# Substitutions in an antibody Fv against a BrnT family toxin

The target is a bacterial BrnT family toxin: MATWDEAKRRRNIKDHGLDFAGCEAIWDNFTITREDIRHAYGEKRLVTFGILEGDAVVMVHTERRAGPHIISLRKAEKHEARYYFKVAKDYFK

The starting binder is an antibody Fv: VH: QVQLVQSGAEVKKPGASVKVSCKASGYLSLYAIINWVRQATGQGLEWMGWMVFGFPTTGYAQKFQGRVTMTRNTSISTAYMELSSLRSEDTAVYYCARDIELDDDPDSYAMEVWGQGTTVTVSS VL: QSVLTQPPSVSAAPGQKVTISCSGSSSNIGARYVYWYQQLPGTAPKLLIYSNNKRPSGIPDRFSGSKSGTSATLGITGLQTGDEADYYCGTNDSSLKGHTVFGGGTKLTVL

The predicted pose of the binder on its target:
């Protein structure tokens, strides 16, 4: 079960036009998850590339006992979408 | 080997919309990246956005956000670009262009195959 | 206006060499591959150079590309009158979500 900070959810809607509510659907399709080691955050941060409602998205989250904790969600940039679809194409060959 | 064939010239009034089609001769991969680029007379190239042919994944240039919509009909290998709320400044030739195939060069974003262009004239 | 800067025009005699410059920044040319397009009068652009210095099939080797730092250069040797065209550099810009950016174009005149 996904969790989040409500203030971050509201900011994410304002900044990116995407709601954390319903984001677990990203795991209904092919995903690519990588560890984000760019900063020391106290918790391990993960970056998941996937599809929400057919659109390529990038989600930053952490793992918690109850499930993923969502930090941000945005549309993929062109290089991120190309990366996702290249890997997906190779996987489904 | 693929060719992109675009719809014919359009004359529109300010405030109208135009929908330009871009049909591939032969097979177009669902993973193909299609760009839309326009060029006003005597001016340079202006990138409008990109789309993944087989998916609703798009990215629009900020200037066109809210006025441009890119769609497709995969059964007839055709991509579309629709531009709304037309102004005289939108008078241009509109091109569709496919990126180099992901399998051929995954790091290159170059537009390998171009359509012939569609002239859109917006005048009172 | 254009994110990448090109000279508006260049000229040289048949048989000679020209270079066309393309200046950008660390967020585009400095970080990404550069490509070049040729646009003959009245036609669609044609891919001339990709991945900084590679030629598509059918492009003669008198066309070359290079990149150093935040600048790129198109070289054309053995100029022919058929090379009169507009030339555009292009790349992608990390600060603009990886969007495509073009130079303003350079008109080549063969005198």
């Amino acid at each position: 079960m996904a969790t989040w900070d409500e203030a971050k959810r509201r900011r994410n809607i304002k900044d990116h036009g995407l709601d954390f509510a319903g984001c677990e659907a990203i795991w209904d399709n092919f995903t690519i998850t990588r560890e984000d080691i760019r900063h020391a955050y106290g918790e391990k941060r993960l970056v998941t590339f996937g599809i929400l409602e057919g659109d390529a998205v990038v989600m930053v989250h952490t793992e918690r006992r109850a499930g993923p904790h969502i930090i941000s969600l945005r549309k993929a940039e062109k290089h991120e979408a190309r990366y996702y679809f290249k890997v997906a194409k190779d996987y489904f060959k | 080997q693929v060719q992109l064939v675009q719809s014919g010239a359009e004359v529109k009034k300010p405030g109208a919309s135009v929908k330009v089609s871009c049909k591939a001769s032969g097979y177009l991969s669902l993973y193909a990246i299609i760009n839309w680029v326009r060029q006003a007379t005597g001016q340079g190239l202006e990138w409008m956005g990109w789309m993944v042919f087989g998916f609703p994944t798009t990215g629009y240039a900020q200037k066109f956000q809210g006025r441009v919509t890119m769609t497709r009909n995969t059964s007839i290998s055709t991509a579309y670009m629709e531009l709304s709320s037309l102004r005289s400044e939108d008078t241009a030739v509109y091109y569709c262009a496919r990126d180099i195939e992901l399998d051929d060069d995954p790091d290159s974003y170059a537009m390998e195959v171009w359509g012939q262009g569609t002239t859109v004239t917006v005048s009172s | 206006q254009s994110v990448l800067t090109q000279p508006p025009s260049v000229s040289a005699a048949p048989g000679q060499k020209v270079t066309i410059s393309c200046s950008g920044s660390s967020s585009n040319i400095g970080a990404r591959y550069v490509y070049w397009y040729q646009q003959l009068p009245g036609t669609a652009p044609k891919l001339l150079i990709y991945s900084n210095n590679k030629r598509p099939s059918g492009i003669p080797d008198r066309f070359s590309g290079s990149k150093s730092g935040t600048s790129a250069t198109l070289g054309i040797t053995g100029l022919q009158t058929g090379d009169e065209a507009d030339y555009y550099c292009g790349t992608n810009d990390s600060s603009l979500k990886g969007h495509t950016v073009f130079g303003g174009g350079t008109k080549l005149t063969v005198l």

The site centres on a helical, largely basic stretch of the target, where K78, R82, K86 and K89 surround H79, Y83 and F85. Target G54, D55 and A56 form a neighbouring patch. Binder residues are marked HC (heavy chain) or LC (light chain), and unmarked residues belong to the target. Numbering runs sequentially along each chain and follows no antibody scheme.

All structures and effects on binding described here come from a prediction model, not from laboratory measurement. Each step is made on, and compared with, the template, meaning the best design so far.

## Step 1: HC S29→D

HC S29→D leaves predicted affinity about the same. The serine in CDR-H1 only grazes K89, whereas the aspartate forms a salt bridge with it. The charges match, but a bridge to a flexible lysine may barely repay the cost of displacing water. The starting design remains the template.

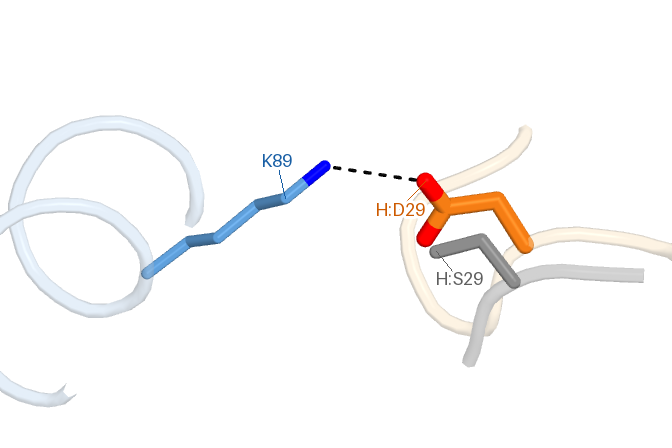
HC S29→D beside target K89, with the old side chain gray, the new one orange and the target blue. The close-ups each come from a single predicted structure, whose polar contacts are dashed; the text goes by what most predictions agree on, which may be fewer bonds.

## Step 2: HC I33→D

HC I33→D is predicted to improve binding. The isoleucine in CDR-H1 rests against R82, and the aspartate turns that contact into a salt bridge. Giving the arginine a countercharge apparently outweighs the loss of a hydrogen bond from HC T57 to the G54 backbone. This variant becomes the template.

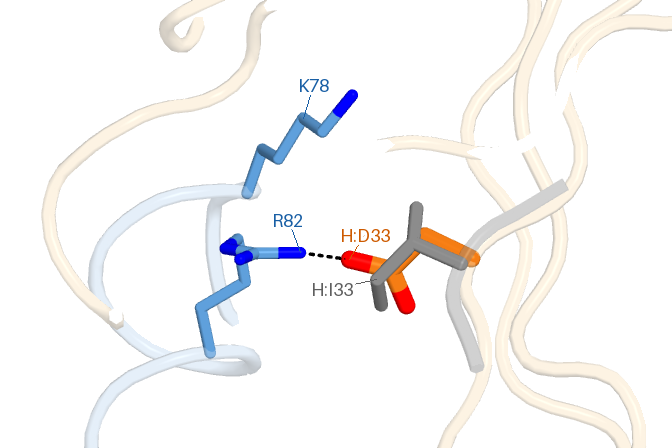
HC I33→D with target K78 and R82.

## Step 3: HC S29→D / HC Y109→S / LC G98→E

With HC S29→D / HC Y109→S / LC G98→E, the modelled interaction gets much weaker. In the template, HC Y109 in CDR-H3 lies against K78, H79 and R82, while the other two positions hardly reach the target. Shrinking the tyrosine is a plausible cause, but it is not tested alone, and the variant cannot be placed reliably on the target.

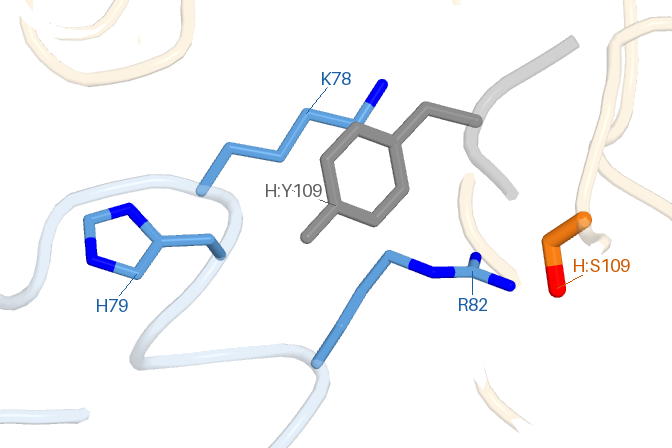
HC Y109→S with target K78, H79 and R82, the variant superimposed on the template's pose.

## Step 4: HC D33→Y / HC V52→I / LC R32→S

The combination HC D33→Y / HC V52→I / LC R32→S is a poorer predicted binder. It removes the carboxylate paired with R82, enlarges a CDR-H2 side chain that sits on F85, and shortens a CDR-L1 residue that brushes H79. The lost charge may matter, though an uncertain pose and simultaneous changes leave the cause open.

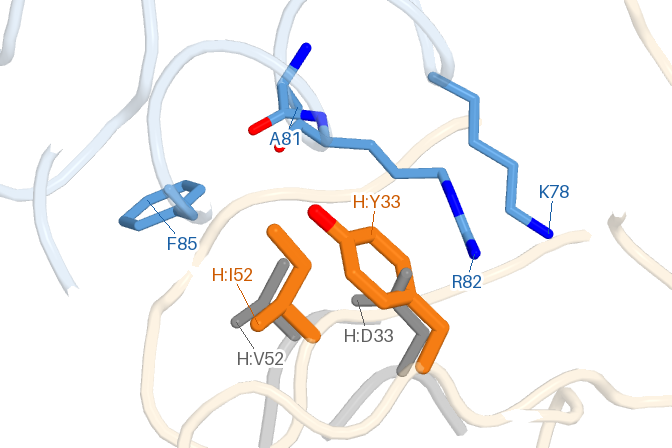
HC D33→Y / HC V52→I with target K78, A81, R82 and F85.

## Step 5: HC D107→Y

HC D107→Y is expected to hurt binding badly. This CDR-H3 aspartate has no persistent target contact, and the variant has no dependable pose, so contacts do not explain the result. An effect on loop shape or overall charge is possible.

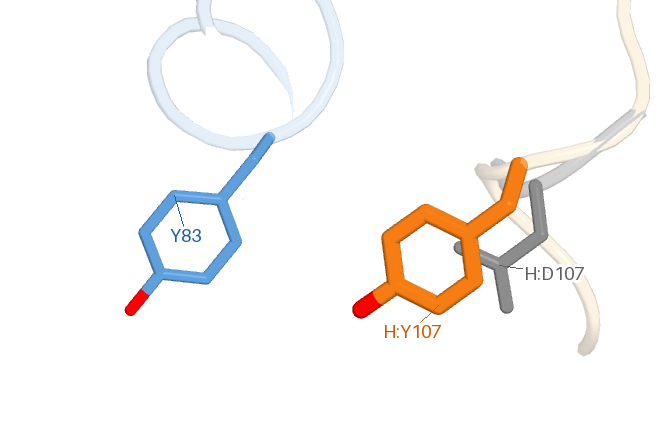
HC D107→Y near target Y83, the variant superimposed on the template's pose.

## Step 6: HC D33→I / HC T57→S / LC K97→G

Predicted affinity is essentially unchanged by HC D33→I / HC T57→S / LC K97→G. The isoleucine trades the R82 salt bridge for packing, and the glycine in CDR-L3 gives up most of the contact with E77. In CDR-H2, HC S57 keeps the hydrogen bond to the A56 backbone and adds one to D55. Since step 2 favors the aspartate, the other substitutions may compensate for its loss. The template keeps HC D33.

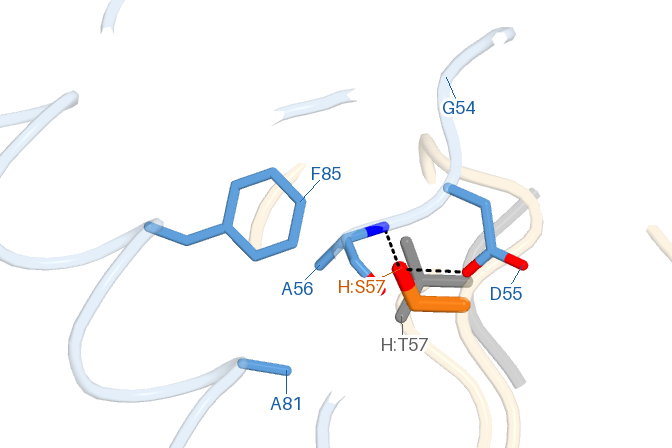
HC T57→S with target G54, D55, A56, A81 and F85.

## Step 7: HC D103→Y

HC D103→Y is predicted to impair binding severely. The CDR-H3 aspartate forms salt bridges with K86 and K89, although it also lies near the like-charged D90. Tyrosine removes the charge and adds a bulky ring. Either could be responsible, and the variant's pose is too uncertain to distinguish them.

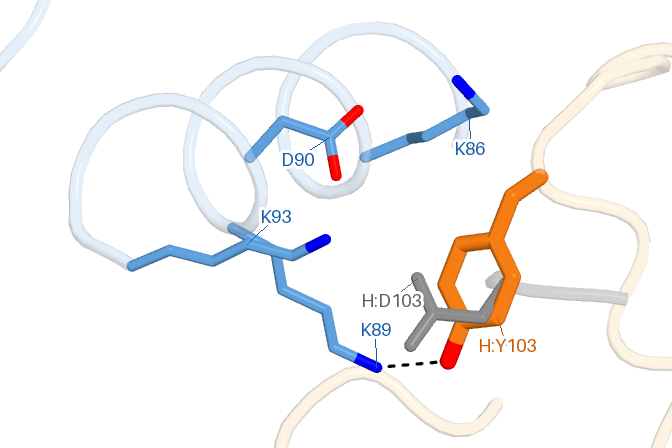
HC D103→Y with target K86, K89, D90 and K93.

## Step 8: HC P56→R

HC P56→R makes the modelled interaction much stronger. The CDR-H2 proline simply rests on G54, whereas the arginine makes a backbone-to-backbone hydrogen bond with it. Proline lacks an amide hydrogen and restricts the main chain, so the benefit may come largely from freeing the backbone. Elsewhere, HC F55 gains packing against I51, and HC D33 gains a salt bridge with K78. The substitution is carried forward.

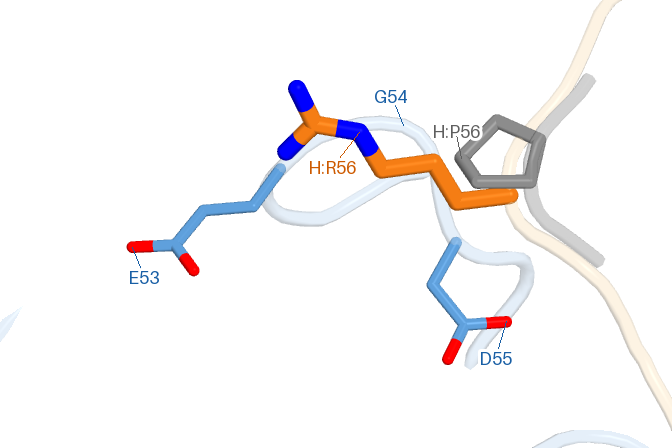
HC P56→R with target E53, G54 and D55.

## Step 9: HC S29→G / HC R56→Q / HC D103→H

Predicted affinity is much lower with HC S29→G / HC R56→Q / HC D103→H. Glutamine preserves the backbone bond to G54, and glycine loses only a marginal contact with K89. Histidine, however, gives up the salt bridges to K86 and K89, and HC D33 loses its bridge to K78. Weaker charge pairing is a reasonable explanation, though no single substitution can be blamed.

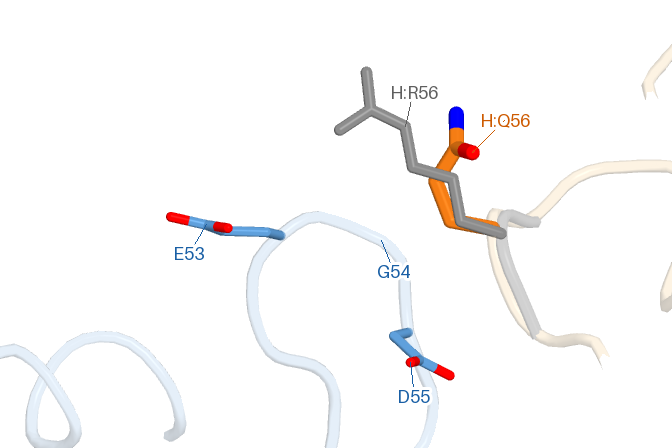
HC R56→Q with target E53, G54 and D55.

## Step 10: HC R56→Y / HC D105→R / LC K97→R

HC R56→Y / HC D105→R / LC K97→R gives a far poorer predicted binder. The heavy-chain positions keep their backbone bonds to G54 and R82, respectively. LC R97 only skims K75, E77 and K78, where the lysine lay against E77, and the bridge from HC D33 to K78 disappears. Reversing a charge beside a basic helix may be costly, as may losing the arginine near E53 and D55.

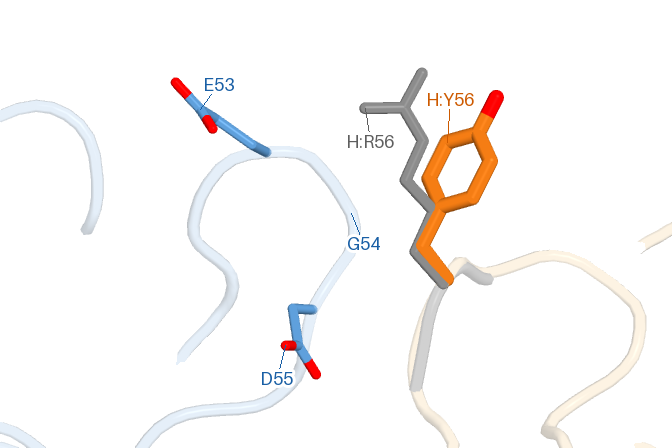
HC R56→Y with target E53, G54 and D55.

## Step 11: HC D107→Y

On the template that now carries HC R56, HC D107→Y again makes the modelled interaction much weaker. Neither side chain holds a steady contact with the target. A hydrogen bond from HC T57 to D55 is lost elsewhere, but that hardly accounts for so large an effect.

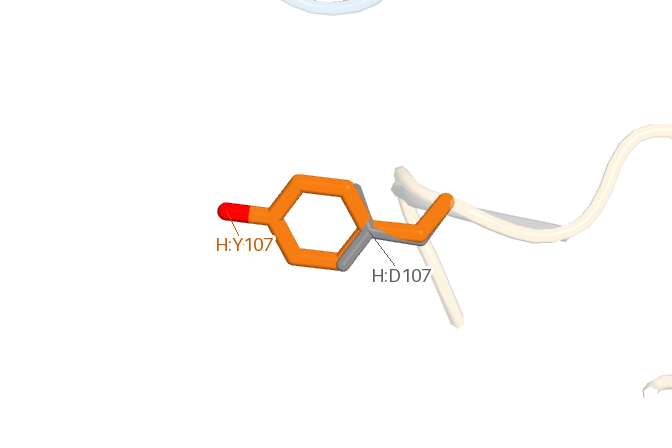
HC D107→Y, with no target residue near enough to be drawn.

## Step 12: HC D103→S / HC D107→Y / HC Y109→M

Together, HC D103→S / HC D107→Y / HC Y109→M are expected to help binding. The serine gives up the bridges to K86 and K89 but also removes a negative charge near D90. Methionine covers K78, H79 and R82, as the old ring did, and HC Y107 now lies against H79 and hydrogen-bonds to it.

The surrounding network shifts too. HC D99 gains a salt bridge with R82 and HC N35 a hydrogen bond to K78, while HC D33 exchanges its K78 bridge for packing. HC D105 and HC P106 lose backbone bonds to R82. Because HC D107→Y alone is unfavorable on this same template, its companions may let the loop settle differently. All three enter the template.

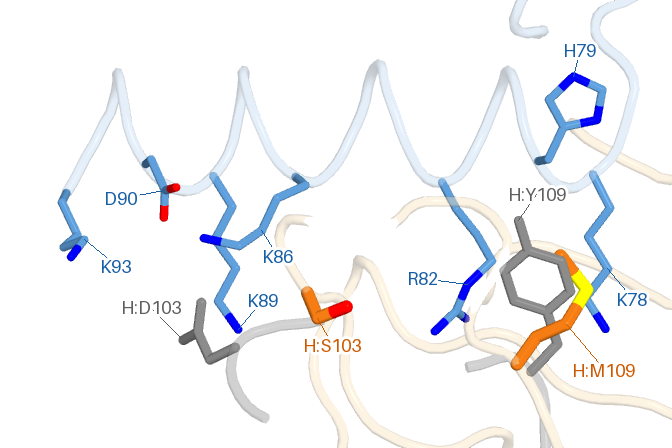
HC Y109→M / HC D103→S with target residues including K78, H79, R82, K86, K89 and D90.

## Step 13: HC W50→F / HC D99→I / HC L102→I

HC W50→F / HC D99→I / HC L102→I lowers predicted affinity sharply. Phenylalanine still meets K78, but HC I99 cannot replace the aspartate's salt bridges to K78 and R82. HC I102 loses the leucine's hold on R82, F85 and K86, and HC D33 switches its bridge from R82 to K78. The loss probably reflects disruption of both charge pairing and packing around R82.

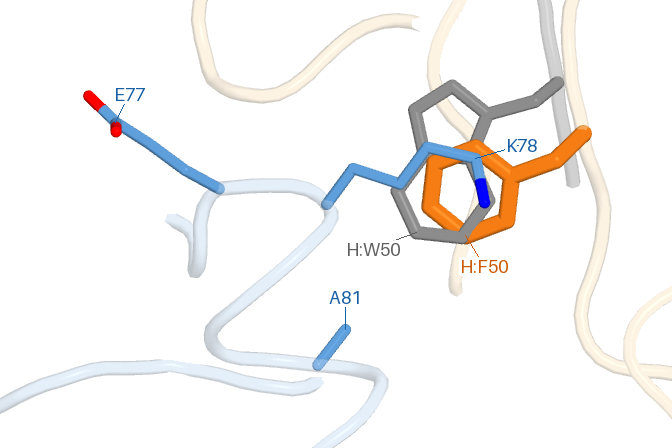
HC W50→F with target E77, K78 and A81.

## Step 14: HC Y31→K / HC P106→D / HC Y107→W

The variant with HC Y31→K / HC P106→D / HC Y107→W is a much poorer predicted binder. In the template, HC Y31 lies on F85 and K89, HC P106 on H79 and Y83, and HC Y107 on H79. Lysine could repel K89, and the other changes could reshape CDR-H3, but without a trustworthy pose these remain conjectures.

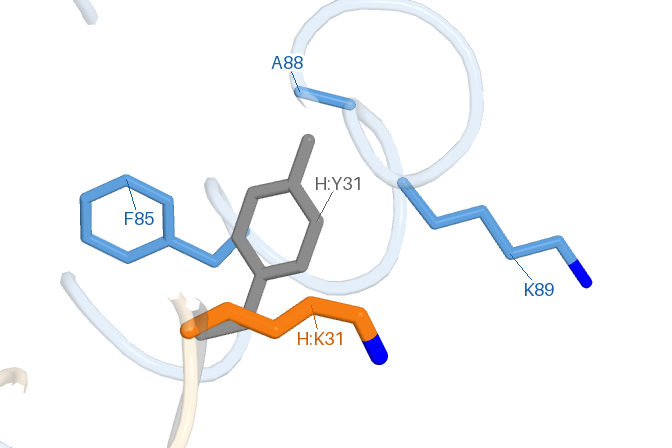
HC Y31→K with target F85, A88 and K89.

## Step 15: HC S103→Q / HC S108→Q / LC R32→N

The modelled interaction holds roughly steady with HC S103→Q / HC S108→Q / LC R32→N. HC Q103 makes only glancing contacts, and LC N32 loses a faint one with H79. HC Q108 retains the hydrogen bond to R82, which uses the binder's backbone and so presumably tolerates a different side chain. The template is unchanged.

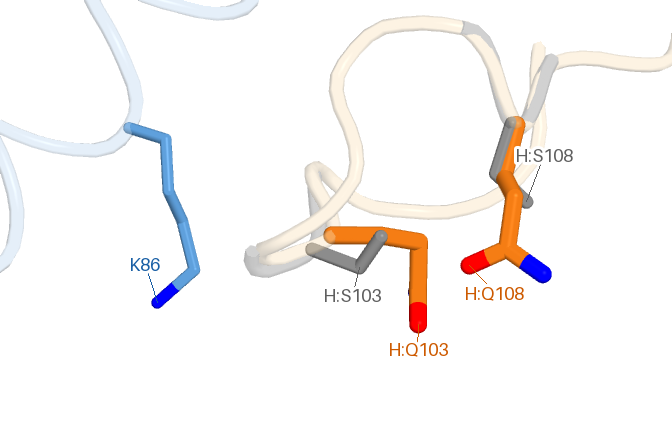
HC S108→Q / HC S103→Q with target K86.

## Step 16: HC Y31→R / HC W50→Y / HC L102→M

HC Y31→R / HC W50→Y / HC L102→M is predicted to impair binding. Each new side chain keeps its predecessor's partners: F85 and K89 for arginine, K78 for tyrosine, and R82, F85 and K86 for methionine. Apart from lost packing between HC T57 and A56, the contacts offer little explanation. A positive charge beside K89 or a looser fit may contribute.

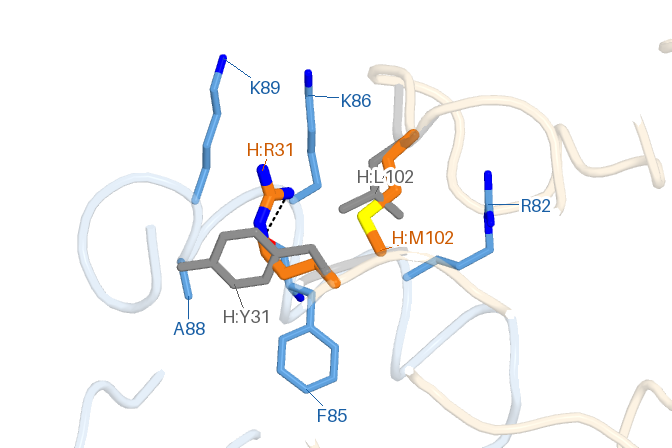
HC L102→M / HC Y31→R with target R82, F85, K86, A88 and K89.

## Step 17: HC I100→W / HC L102→D / HC Y107→N

With HC I100→W / HC L102→D / HC Y107→N, predicted affinity is far lower. Tryptophan loses the backbone bond to R82, aspartate abandons the leucine's packing, and asparagine scarcely reaches H79. HC E101 also loses its backbone bond to R82, and HC D104 its salt bridge to K86. Extra negative charge apparently cannot make up for a poorly fitting CDR-H3.

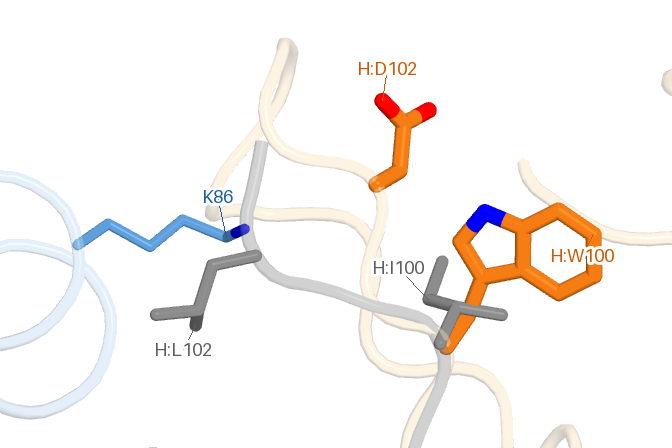
HC L102→D / HC I100→W with target K86, the template superimposed on the variant's pose.

## The final design and what the target favors

The best design comes from step 12 and carries HC I33→D / HC P56→R / HC D103→S / HC D107→Y / HC Y109→M. It is a far better predicted binder than the start, and its interface is modelled with confidence.

Final sequence: VH: QVQLVQSGAEVKKPGASVKVSCKASGYLSLYADINWVRQATGQGLEWMGWMVFGFRTTGYAQKFQGRVTMTRNTSISTAYMELSSLRSEDTAVYYCARDIELSDDPYSMAMEVWGQGTTVTVSS VL: QSVLTQPPSVSAAPGQKVTISCSGSSSNIGARYVYWYQQLPGTAPKLLIYSNNKRPSGIPDRFSGSKSGTSATLGITGLQTGDEADYYCGTNDSSLKGHTVFGGGTKLTVL

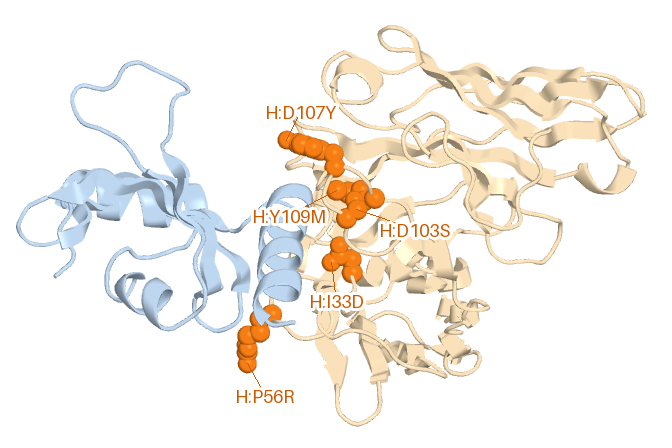
The final complex, with the target pale blue, the binder pale orange and side chains that differ from the start as orange spheres.

The predictions favor an interface carried almost entirely by the heavy chain and centred on K78 and R82. Aspartates at HC 33 and HC 99 supply the countercharge, supported by HC N35 and the CDR-H3 backbone, while HC D104 pairs with K86. Around these sit aromatic and aliphatic side chains: HC Y31, HC V52, HC F55 and HC L102 on F85, and HC W50 and HC M109 on K78. Many of these roles rest on contacts or combined substitutions, so they are less certain than the preferences for aspartate at HC 33 and arginine over proline at HC 56, where the backbone can bond to G54.

The predictions disfavor combinations that put a positive residue at HC 31 or HC 105, remove the charge at HC 99, replace the leucine at HC 102, or shrink HC 109 to serine. Variants with a ring at HC 103 also fare poorly, although serine and glutamine are accommodated in the final loop. Tyrosine at HC 107 is favored only in the company of the changes at HC 103 and HC 109, so these CDR-H3 positions are best evaluated together.